User: The target is ribonuclease P protein component 4 from the TACK group, possibly just one domain of it: MGFKVKRRRIDKRSVAEELMKLMTLSLNHGGNLKLADRYVELARGLSMKSRVRITKRMKHFICRGCKRVLIPGVTARFRVRTKREKHIAVTCLRCGHIHRRILP

The starting minibinder is: GIQELKDMIETTQMMADNKQSKIDQIDPTSEKGRIAIAEGEAMVRGLNDNIEEWESGLQAMIEEEANQ

All structures and binding effects discussed here are computed predictions, not measurements.

What does M14F/E53K do to the binder?

Model: M14, in the first helix, touches target T24. E53, in the second, lies against target R79 and hydrogen-bonds to the backbone of V80. The mutant is a poorer predicted binder and cannot be placed reliably, so the starting design remains the parent. Lysine may be repelled by R79, but the phenylalanine could also be responsible.

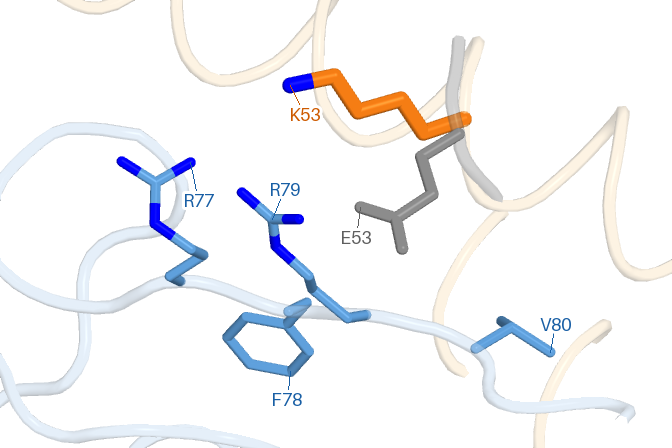
E53K beside target R77, F78, R79 and V80, with the old side chain gray, the new one orange and target residues blue. The close-ups each come from a single predicted structure, whose polar contacts are dashed; the description keeps to bonds found in a majority of the models.

User: How about N18Q/E64R?

Model: Binder N18 rests against target N28, and E64 forms a salt bridge with target K86. Predicted affinity falls, with no dependable binding position. Arginine would put like charges together at K86, though its effect cannot be separated from the glutamine's.

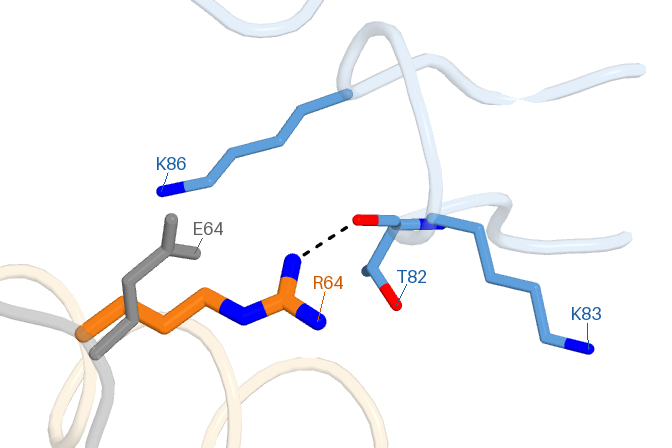
E64R near target T82, K83 and K86.

User: And N50Q?

Model: N50, in the second helix, touches the target's loop residue P72. Predicted binding is about the same, and the parent stays. The longer amide keeps P72 and reaches target F78, hydrogen-bonding to its backbone, yet these contacts bring no evident benefit.

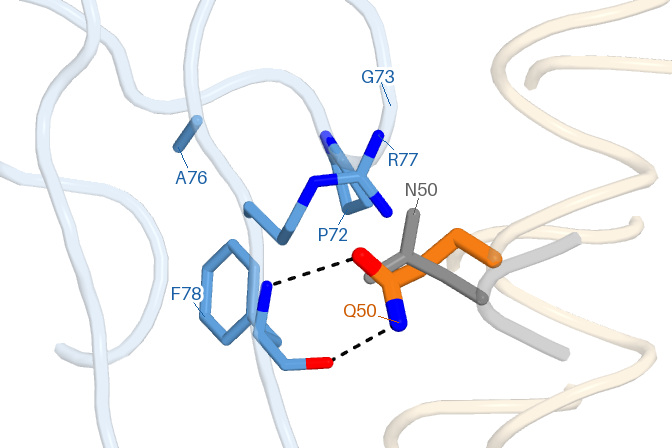
N50Q with target P72, G73, A76, R77 and F78.

User: What happens with N18W?

Model: This replaces the small amide that meets target N28. The mutant is predicted to bind worse, and its placement is uncertain. A bulky indole may be a poor match for this polar spot on the target's helix.

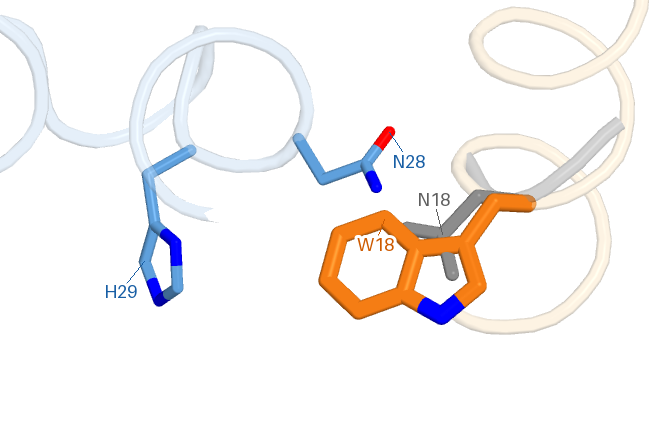
N18W near target N28 and H29, with the mutant laid onto the parent's pose.

User: What about M15L?

Model: Binder M15 sits against a hydrophobic patch formed by target L27, F61 and P72. The change is expected to reduce affinity, and no trustworthy arrangement emerges. Leucine is also hydrophobic, so shape may be the issue: methionine's longer, unbranched chain could fit where a branched one cannot.

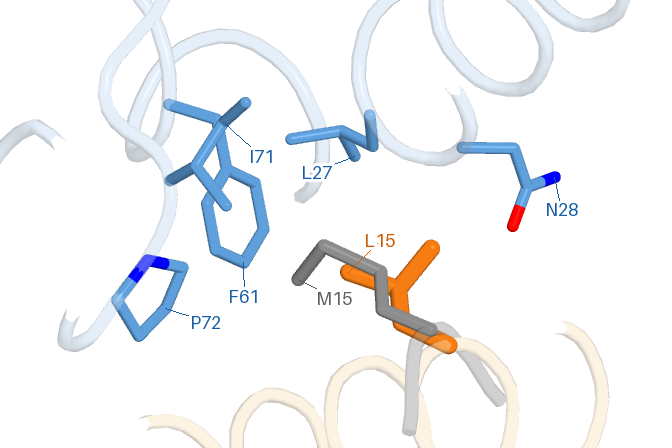
M15L among target L27, N28, F61, I71 and P72.

User: How does D7R/E53L fare?

Model: D7, in the first helix, lies against target R57, while E53 meets target R79 and the V80 backbone. Predicted affinity falls sharply, and the model cannot settle on a complex. Both changes remove a negative charge beside a target arginine, and one adds a positive charge. That plausibly hurts, though neither change is isolated.

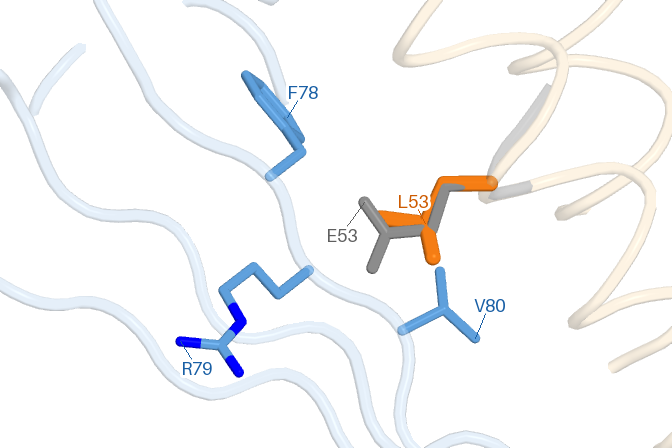
E53L near target F78, R79 and V80, with the mutant laid onto the parent's pose.

User: What does M8L/T11D do?

Model: Both are in the first helix, where M8 touches target H60, F78 and I88, and T11 touches target F61. The mutant is a better predicted binder and becomes the parent. L8 now lies against F61 and F78, while D11 keeps the F61 contact and adds a salt bridge to target R57. The gain could come from the charge pairing, the rearranged hydrophobic contact or both.

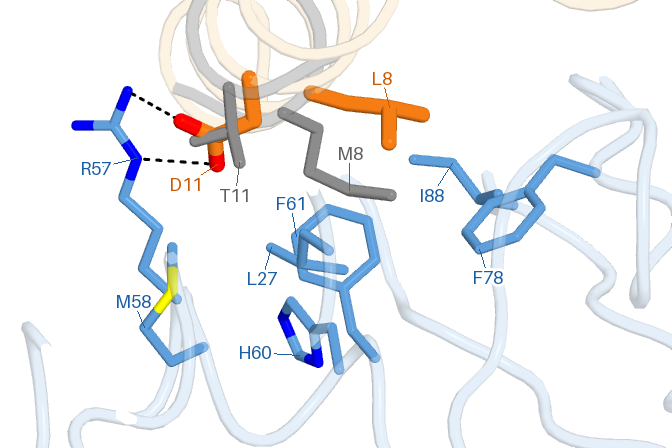
M8L/T11D with target L27, R57, M58, H60, F61, F78 and I88.

User: On that parent, what about N18K?

Model: Binder N18 still rests on target N28. With lysine there, the design is predicted to bind much worse and has no reliable position. Glutamine, tryptophan and lysine are all longer than asparagine, so space may be limited, although glutamine appears only alongside another change. Positive charge may also suit this basic target badly.

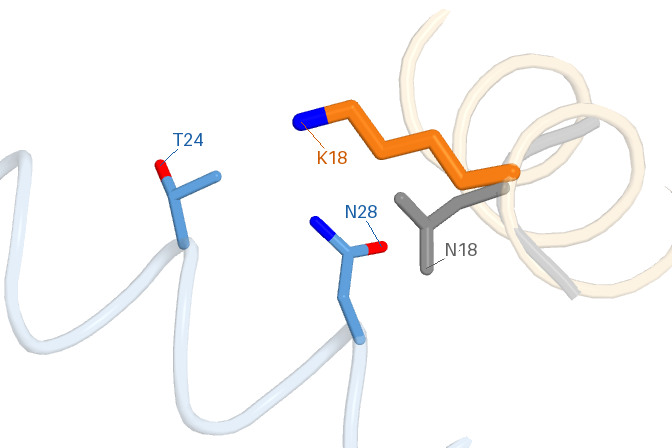
N18K near target T24 and N28.

User: And W54F?

Model: W54, in the second helix, contacts target P72, F78 and V80 and hydrogen-bonds to the F78 backbone. Predicted affinity rises substantially, making this mutant the parent. F54 keeps P72 and F78 but gives up V80 and the hydrogen bond.

Elsewhere, binder N18 gains a hydrogen bond to target N28, and binder N50 gains one to the backbone of target G73. Binder L47 shifts from target P72 to V74, and M14 leaves target T24. The smaller ring may let the helices settle more snugly, outweighing the lost contacts.

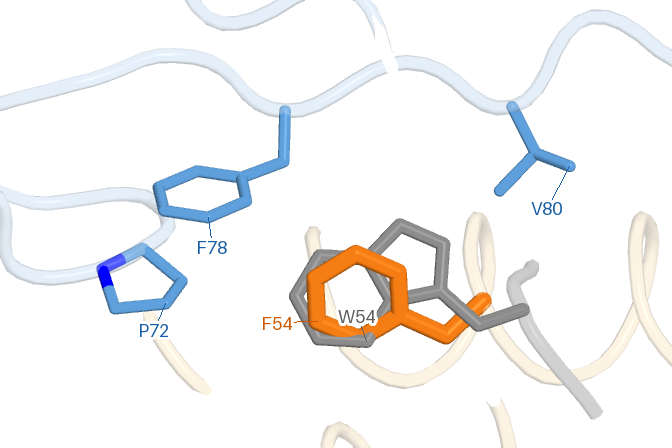
W54F against target P72, F78 and V80.

User: What is the effect of T12I/E64W?

Model: Binder T12 touches target P72, and E64 pairs with target K86. This mutant is a far poorer predicted binder, with no clear placement, and is dropped. Tryptophan cannot form the salt bridge, and isoleucine might crowd P72. Either could account for the loss.

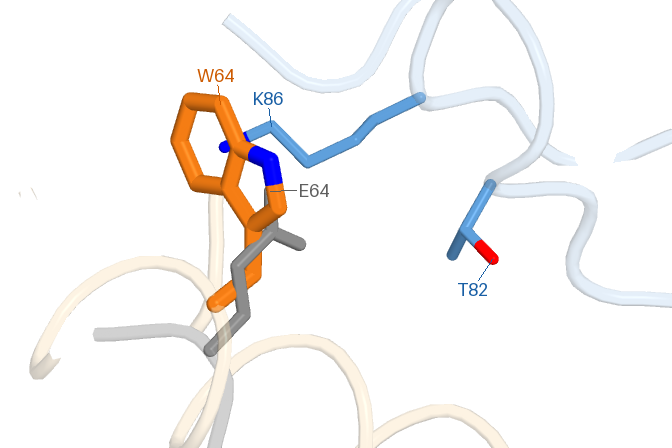
E64W near target T82 and K86.

User: How about G1F?

Model: G1, at the binder's N-terminus, makes a backbone-to-backbone hydrogen bond with target P104. The change is expected to reduce affinity greatly. The new ring touches target V80, K86, H87, I88 and L103, but the P104 bond disappears. Binder D7 also loses its backbone hydrogen bond to target R57, and binder M61 loses target L103. The ring may wedge in at the expense of the surrounding fit.

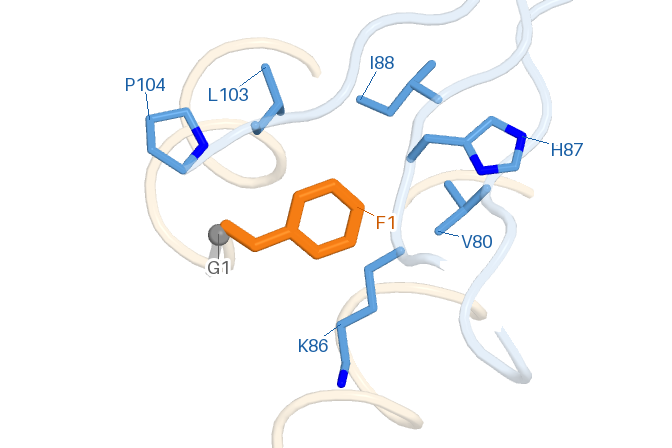
G1F among target V80, K86, H87, I88, L103 and P104.

User: What about I26L?

Model: I26 is in a binder loop and has no consistent contact with the target. Predicted affinity hardly moves, so the parent is kept. Leucine makes no lasting contact either, as fits a conservative change away from the interface.

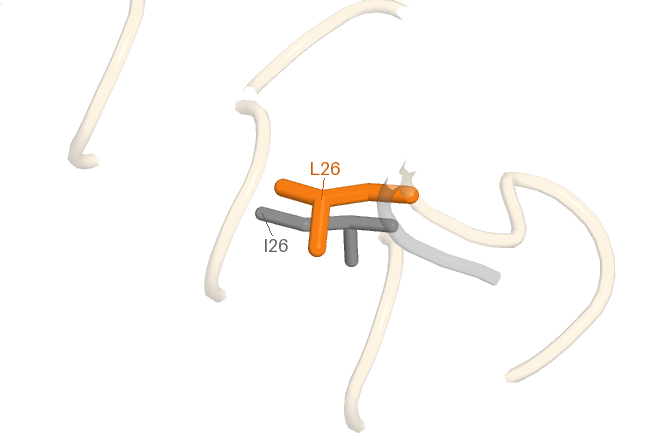
I26L, with no target residue close enough to draw.

User: And E10Q/N50F?

Model: Binder E10 forms a salt bridge with target R57. In this parent, N50 touches target P72, G73 and F78 and hydrogen-bonds to the backbones of G73 and F78. The mutant is predicted to bind far worse.

Q10 holds R57 through a hydrogen bond only, and F50 adds contact with target R77 but loses the backbone bonds. Binder M14 and L47 pick up other contacts, while the bond from N18 to target N28 goes, as do the contacts of M43 with target G31 and L47 with target V74. The added surface contact apparently cannot replace the polar interactions, though the two changes' shares are unknown.

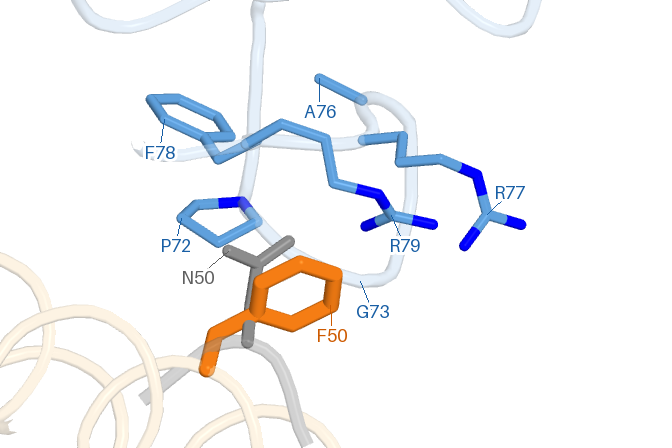
N50F with target P72, G73, A76, R77, F78 and R79.

User: What does N50R do by itself?

Model: It replaces the same amide that bonds to the target's G73 and F78 backbones. Predicted affinity drops steeply. R50 still touches P72 and G73 and bonds to F78, but the G73 bond is gone. So are the bond from binder N18 to target N28 and the contacts of L47 with target V74 and E53 with target R79. A long cation near the target's arginines may unsettle the interface.

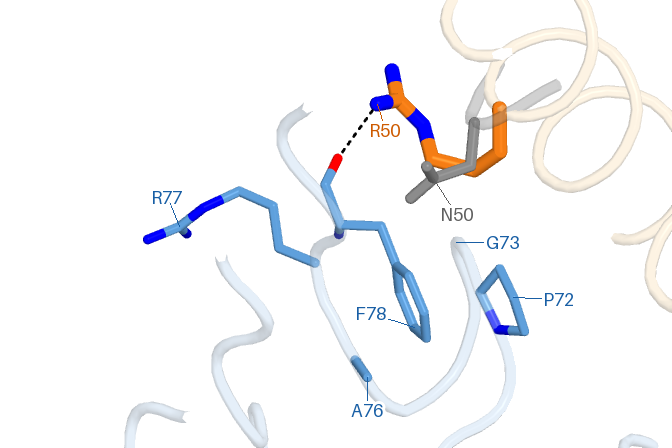
N50R with target P72, G73, A76, R77 and F78.

User: How does Q25A fare?

Model: Q25, late in the first helix, has no regular contact with the target. Predicted binding is essentially unchanged, and the parent stands. Alanine also stays clear of the target, and a new contact between binder L5 and target L103 makes no apparent difference.

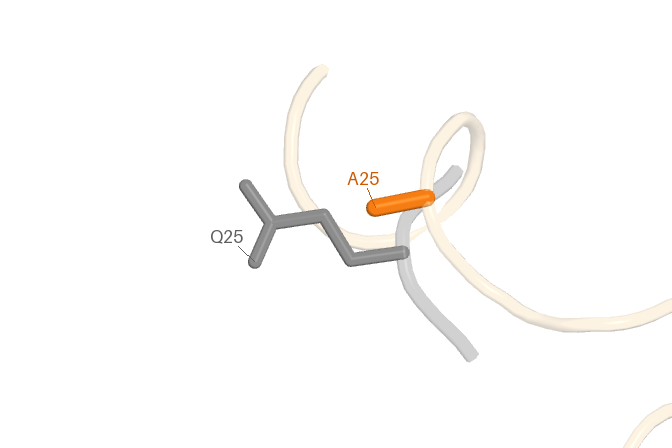
Q25A, with no target residue near enough to show.

User: What about D7E/N50Q?

Model: Binder D7 touches target R57 and holds it through a salt bridge and a backbone hydrogen bond, while N50 bonds to the target's G73 and F78 backbones. The mutant is predicted to bind about as well as the parent and is not carried forward.

E7 merely touches R57, and Q50 keeps its neighbours and the F78 bond but not the G73 bond. Binder N18 loses its bond to target N28, while L5 and M14 gain target L103 and T24. Gains and losses may cancel. Since N50R loses the G73 and N28 bonds too, its steep fall probably owes more to arginine's size or charge.

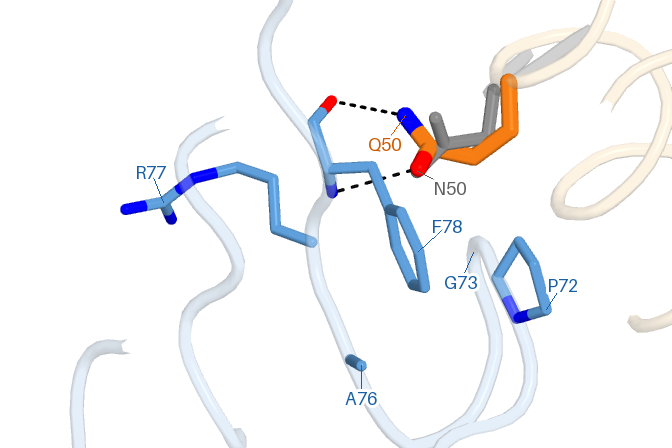
N50Q, from D7E/N50Q, with target P72, G73, A76, R77 and F78.

User: Which design is best overall, and what does this target want from a binder?

Model: M8L/T11D/W54F is a far better predicted binder than the start, with a confidently modelled interface: GIQELKDLIEDTQMMADNKQSKIDQIDPTSEKGRIAIAEGEAMVRGLNDNIEEFESGLQAMIEEEANQ

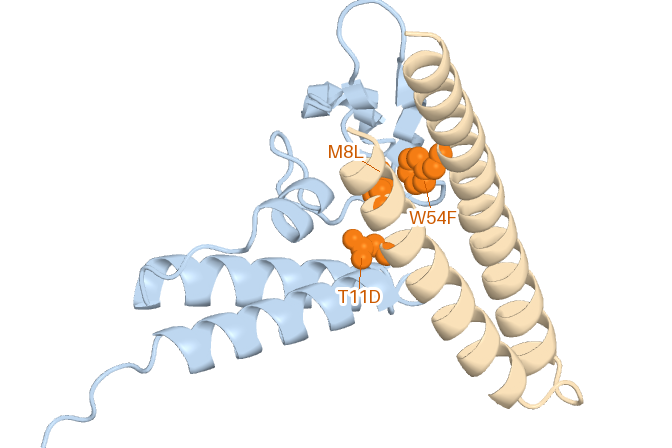
The final complex, with the target pale blue, the binder pale orange and the side chains that differ from the start as orange spheres.

The predictions favor a well-fitted hydrophobic center, with binder L8, M15 and F54 covering target L27, F61, P72 and F78. Phenylalanine is strongly preferred to tryptophan at 54, and methionine to leucine at 15. Binder M43 and L47 extend this surface to target V74.

Around that center, the predictions favor acids facing the target's basic residues: D7, E10 and D11 at R57, E53 beside R79, and E64 at K86. This evidence comes from paired changes, so each acid's individual worth is uncertain. Amides suit binder position 18, where asparagine bonds to target N28, and position 50, where asparagine or glutamine bonds to the target's backbone.

The predictions argue against reversing those acidic charges, placing positive or bulky residues at 18 or 50, and replacing G1 with a large ring, even when it adds contacts. The mild changes at 25 and 26, away from the interface, are tolerated but offer no predicted gain.